Client: My target is restriction endonuclease subunit R from an FCB group bacterium, and my binder is a nanobody.

Target: MKRLNLPAYDFDIGSDDDGNTVIYDDIRRKYIRLTPEEWVRQHLVRYLIHDRGFPAAYTVVESGFQYAGTPVRADIIMHNRTGQPIMLVECKAPEISIKEVVFEQLSRYNTVIDARYLLASNGRVHYCCEHEASGGYAFLPEVPVFEKED

Starting design: DVQLVESGGGLVQPGGSLRLSCAASGRTLSDYVVGWFRQAPGKEREFVVAIRRSGRKNDAVSLEGRFTISRDNAKNTVYLQINSLRPEDTAVYYCASQEDSKIVSLIRTSKYAYWGQGTLVTVSS

Computed backbone of the complex, before any changes:
């Protein structure tokens, strides 16, 4: 797997019956086929929880998620301590450039979710923006540290 | 009741090759996952490569395919071929075994029930 611009973490990496490399996902509580995008996704979850302080509870990873009856397809959803969504995340493989269309996709989901942050990352470059009260988004200089919920 | 003994370590020049052996006694290795790990001074033990009962192999991606595992069931022995040796490959190398299953964790040391004492590989700088 390619080197990422994220801290190193201890992962549980193994093999399945078909000879695929697998990684244990602590959120989904199962082994997942390890792809370049999955490598990024697993690092970002660890980073947000352990290095940025986002609560692990209620974290959603690549599952069929419905919010108030509306399907949402973000790769990761982080929540505050009361279970409200606070960050939508889209992951790409390291060789894929992050383009503005990713944020158009995230902002469409966010019309329903109303999370404070949108994050798009390929594990090497991280773009994060904050939803403004005025209705727009402002890019942040770095991925934010979790603050006590309001 | 399974004993594993590594051999074949020693001093080698950069760019050289070395073949390590892991001989088992007490039980046959044919039904086990066998892995090689290494521990450099001051570092934690890290996964190098493993072979499953089926003969399927998995190696650490960071090692760039320089480490090849093989098994000889008739001799109850597993081998580690190390090519293009670098100074950072200097470490004590351990073989270890665990039960095979449908999905196995390969890199977690706590999953391996039996361990050898290790063999030292030193690559001159």

How does the design sit?

Consultant: The structures here are computed, not measured, so every effect on binding is a prediction too. Numbering runs sequentially along each chain.

The binder's CDR3 lies along a target strand, backbone to backbone: K102 hydrogen-bonds with target D17, V104 with target S15, and L106 and I107 with target I13. Binder I103 rests against target D16 and Y31, and S105 hydrogen-bonds to target D12. Binder R108 also leans on D12, close to the like charge of target R46. From CDR2, R52 hydrogen-bonds to target S15 and D16, while R56 reaches target D17, D18 and G19.

Client: What does S101D+R108W do?

Consultant: It is predicted to be severely damaging. In CDR3, S101 only grazes target D17, and R108 lies against target D12. The mutant has no reliable modelled placement, so its contacts are unknown. An aspartate near D17 could be repelled, or tryptophan could be too bulky, but the effects cannot be separated.

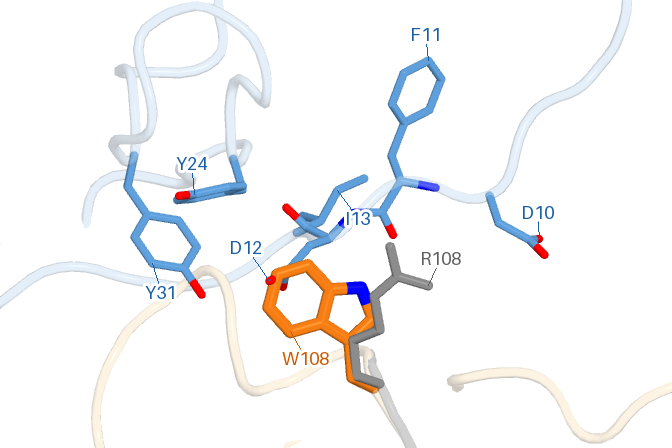
R108W, with the mutant laid onto the earlier pose, shows the old side chain in gray, the new in orange and target residues including D10, D12 and Y31 in blue. Here and below, any dashes link polar atoms that lie close in one sampled model; the description keeps to bonds found in a majority of the models.

Client: And S101G alone?

Consultant: It scores below the starting design. Again the binder cannot be placed with confidence. Serine's faint contact with target D17 hardly explains this; glycine may make CDR3 too flexible.

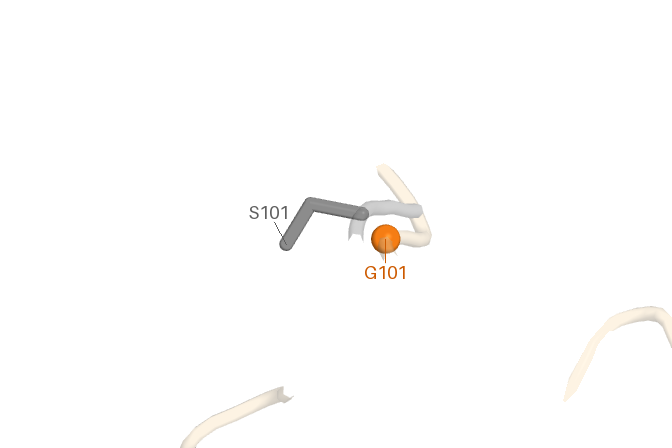
S101G is shown with no target residue close enough to draw.

Client: What about R53S, in CDR2?

Consultant: Predicted affinity rises, and this becomes the best design so far. Neither arginine nor serine keeps a steady hold on the target, so the contacts do not explain the gain.

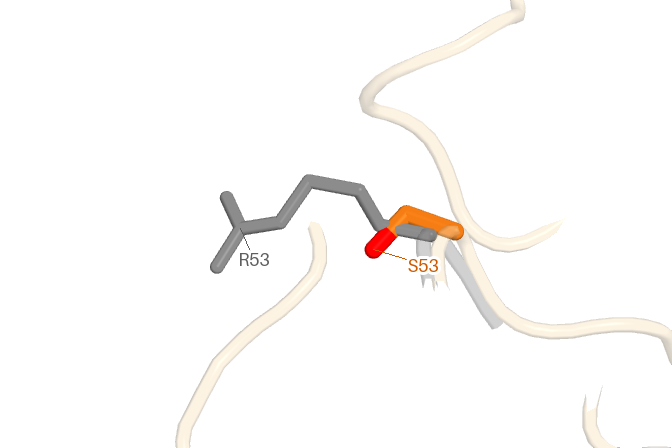
R53S appears without target residues, as none lies near enough.

Client: With that carried forward, how does I107S fare?

Consultant: It is predicted to be beneficial and is kept. Serine preserves this CDR3 position's backbone pairing and packing with target I13, and adds hydrogen bonds to the backbone of target F11 and I13. A small hydroxyl probably suits exposed backbone better than a hydrocarbon does. Elsewhere, binder N58 gains a hydrogen bond to target T21, and framework V61 settles against target M1.

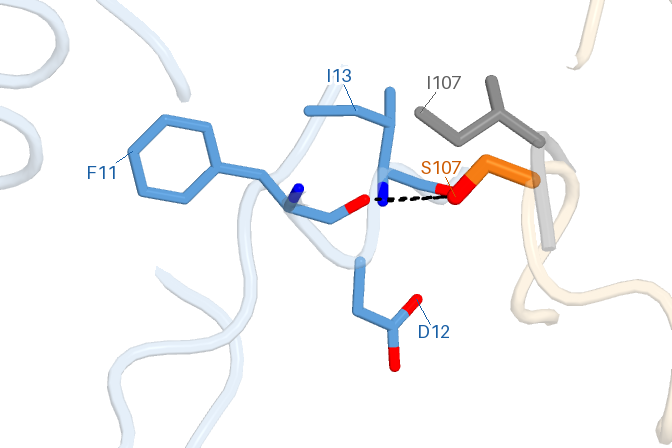
I107S is shown beside target F11, D12 and I13.

Client: What happens with V104P?

Consultant: Predicted affinity falls sharply from the best design so far. Proline keeps the backbone bond with target S15, but the binder shifts, and its K102 loses backbone pairing with target D17. Valine favors extended strands, whereas proline's ring may distort this stretch of CDR3.

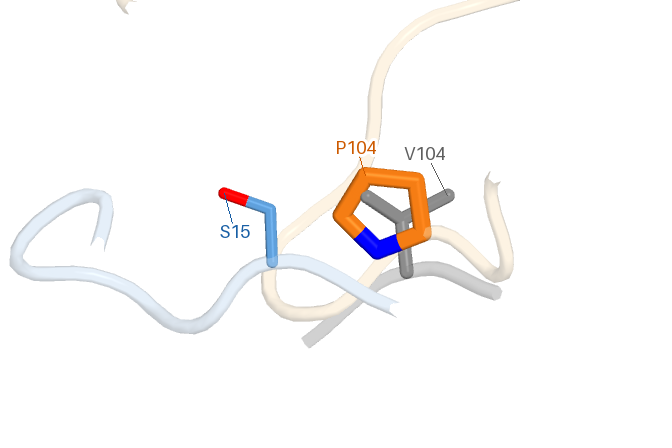
V104P is shown with target S15.

Client: How about L106F?

Consultant: This mutant scores far below the best design so far. Phenylalanine retains leucine's backbone bond with target I13 and its packing on G14 and S15, and now presses on I13 too. However, binder R52 stops packing against target S15. The larger ring may crowd the spot where CDR2 and CDR3 meet the strand.

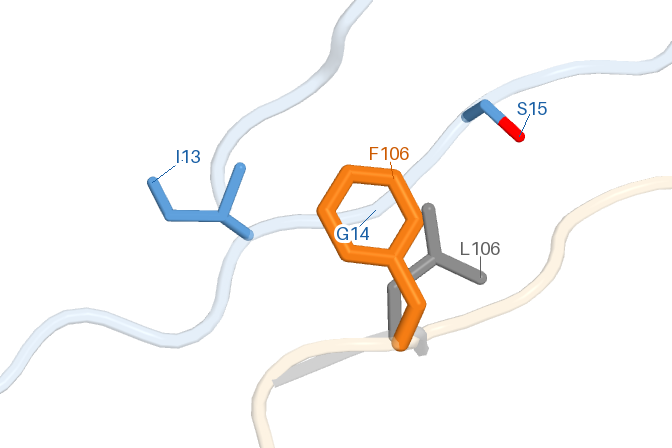
L106F is shown alongside target I13, G14 and S15.

Client: And V104K?

Consultant: It is predicted to be strongly deleterious. Valine pairs with the backbone of target S15, while the lysine mutant finds no dependable binding arrangement. Together with the proline result, this suggests that a compact, branched side chain helps hold CDR3 in shape.

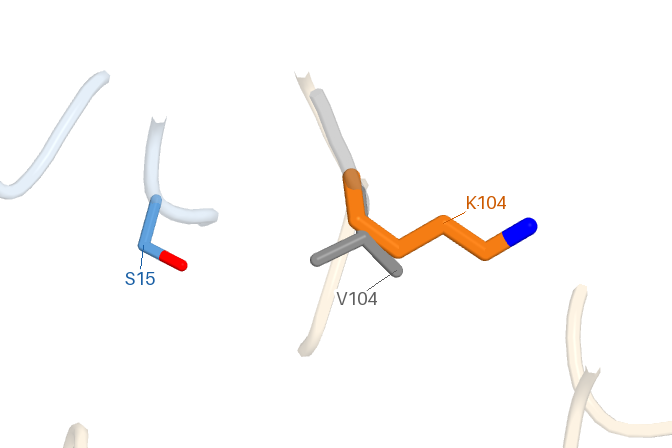
V104K appears next to target S15.

Client: What does R52N+R108K give?

Consultant: A large fall in predicted affinity. Binder R52 packs against target S15 and hydrogen-bonds to it and to the D16 backbone; the shorter asparagine makes no lasting contact. At binder position 108, lysine keeps the salt bridge that arginine now makes with target D10, and the packing on D12, but loses the bond to D10's backbone. The loss at 52 looks the likelier cause, though this pair does not isolate it.

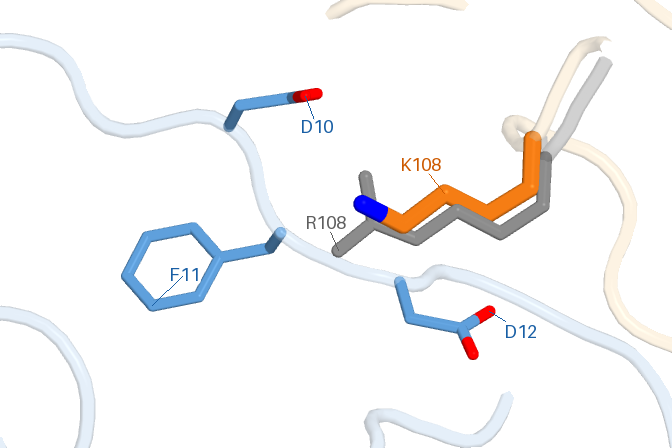
R108K is shown with target D10, F11 and D12.

Client: What about Q98R+A113D?

Consultant: The pair is predicted to be neutral and is not carried forward. Neither CDR3 position engages the target consistently, before or after. Binder R56 picks up a hydrogen bond to the backbone of target D18, with no evident benefit.

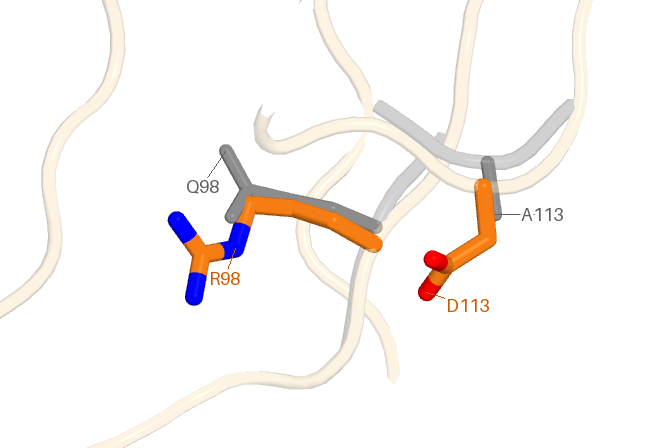
Q98R+A113D is shown with no target residue within drawing range.

Client: How does L106R+S107T do?

Consultant: It is predicted to be highly damaging. Threonine keeps serine's contacts. Arginine retains the backbone pairing but trades packing on target S15 for contacts with I13 and T21, including a hydrogen bond to T21. Binder R52 lets go of target S15 and forms a salt bridge with D17, while binder R56 leaves target G19. As with phenylalanine, a larger residue at 106 may displace R52, although threonine could contribute.

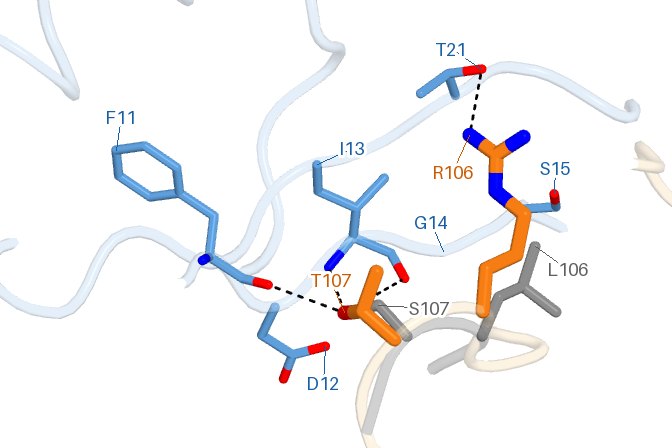
L106R+S107T is shown among target residues including F11, I13, S15 and T21.

Client: And N58L, in CDR2?

Consultant: It is predicted to be tolerated, scoring about level with the best design so far, so asparagine stays. Hydrogen bonds to target S15 and T21 give way to packing against target I13, and binder L106 loses its packing on S15. The new hydrophobic contact may roughly offset those losses.

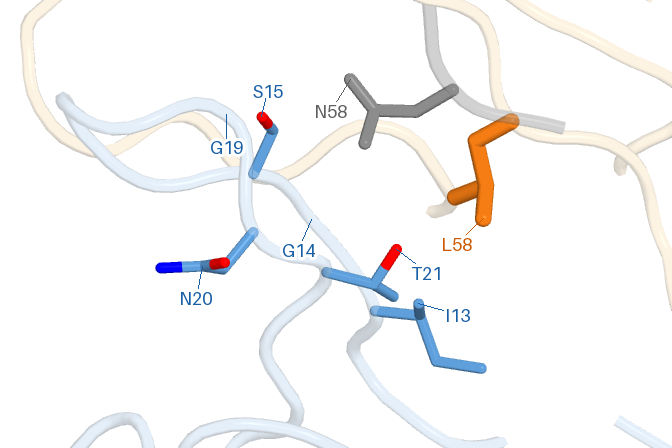
N58L is shown near target residues including I13, S15, G19 and T21.

Client: What is the effect of S105A+R108L?

Consultant: Predicted affinity falls. Alanine cannot make serine's hydrogen bond to target D12 and only brushes its surroundings. Leucine still rests on D12 but gives up arginine's salt bridge and hydrogen bond with target D10. The like-charge approach to target R46 disappears, but another arises between binder E44 and target D10. Either mutation could be costly, since each removes a partner for an aspartate.

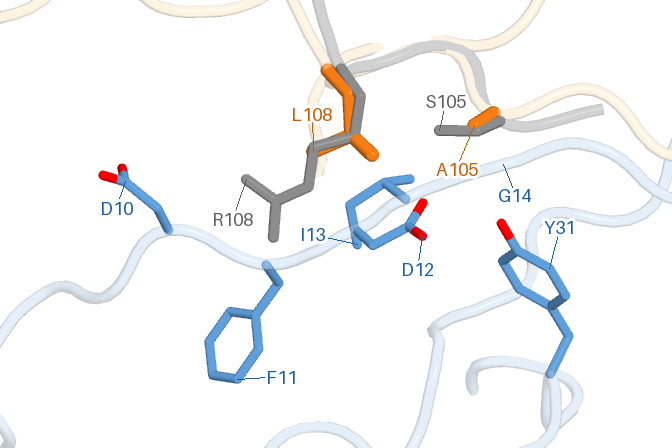
S105A+R108L appears with target residues including D10, D12 and Y31.

Client: What about L29I+R56S?

Consultant: The pair is predicted to be advantageous and becomes the best design so far. Position 29, in CDR1, has no stable target contact with either residue. In CDR2, arginine lies against target G19, which serine only skims. The contacts offer no clear explanation, and neither mutation can take the credit alone.

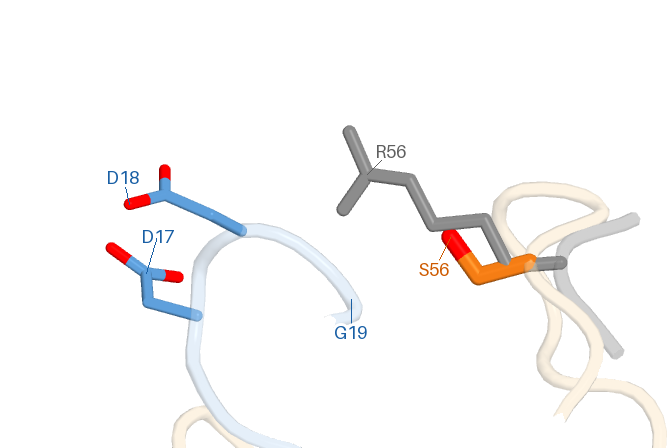
R56S is shown beside target D17, D18 and G19.

Client: On that background, what does R52G do?

Consultant: It scores far below the best design so far. Glycine loses arginine's hold on target S15 and the D16 backbone, and the binder moves. Binder S54 now meets target G19 and binder S56 meets T21, but binder N58 loses its hydrogen bonds to target S15, G19 and T21. This single mutation suggests that arginine anchors CDR2.

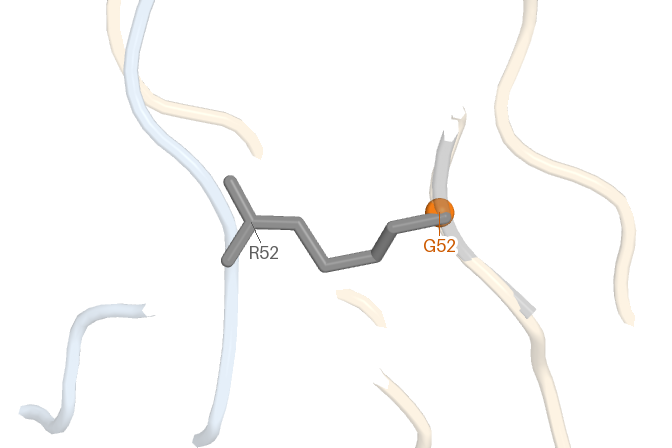
R52G is shown with the old binder laid onto the new pose and no target residue close enough to draw.

Client: And S105G?

Consultant: It is predicted to be deleterious. The hydrogen bond to target D12 goes, leaving only glancing contacts. Binder N58 loses its bonds to target S15 and G19, and binder L106 comes away from S15. New contacts, including a salt bridge from binder K111 to target D12, apparently do not compensate. Serine's hydroxyl seems useful here, which also fits the alanine-containing mutant.

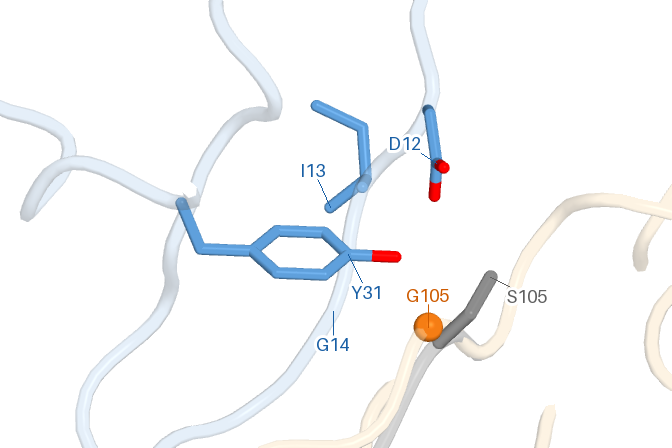
S105G is shown with target D12, I13, G14 and Y31.

Client: How does S56A fare?

Consultant: Predicted affinity is essentially unchanged, and serine stays. Both residues make only slight contact with target G19, so this CDR2 hydroxyl appears to matter little.

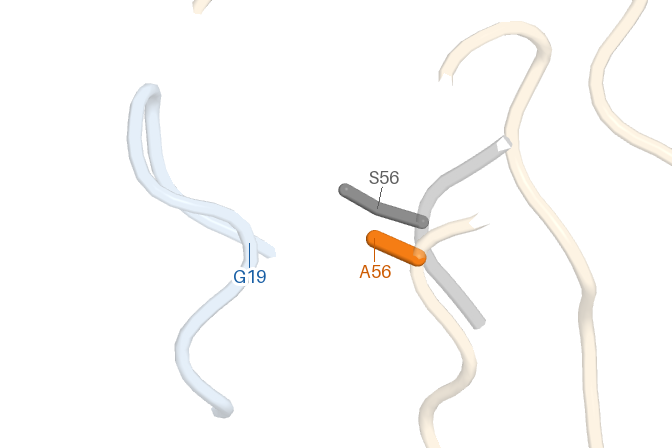
S56A appears beside target G19.

Client: Which design is best overall?

Consultant: The one carrying L29I+R53S+R56S+I107S. It scores far above the starting design, although confidence in its predicted interface is only moderate.

Final design: DVQLVESGGGLVQPGGSLRLSCAASGRTISDYVVGWFRQAPGKEREFVVAIRSSGSKNDAVSLEGRFTISRDNAKNTVYLQINSLRPEDTAVYYCASQEDSKIVSLSRTSKYAYWGQGTLVTVSS

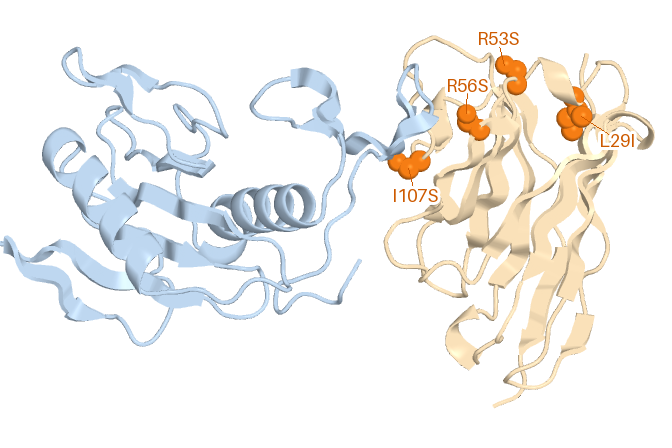
The whole final complex shows the target in pale blue, the binder in pale orange and the side chains that differ from the start as orange spheres.

Client: So what does this target want from a binder?

Consultant: The predictions favor a CDR3 that pairs backbone to backbone with the target from I13 to D17, through binder positions 102, 104, 106 and 107. Along that stretch, they prefer compact valine at 104, leucine at 106, and serines at 105 and 107, whose hydroxyls reach target D12 and the nearby backbone. A positive residue at binder 108 complements target D10, though no mutant tests it alone. Binder I103 and V61 add hydrophobic packing, the first on target Y31 and the second on target M1 and W39, but neither is varied.

In CDR2, the predictions favor arginine at 52, long enough to reach target S15 and D16. Serine is preferred to arginine at binder 53, serine and alanine serve about equally at 56, and 58 accepts asparagine or leucine. They argue against shortening binder R52, placing proline or lysine at 104, enlarging 106, or putting glycine at 101 or 105.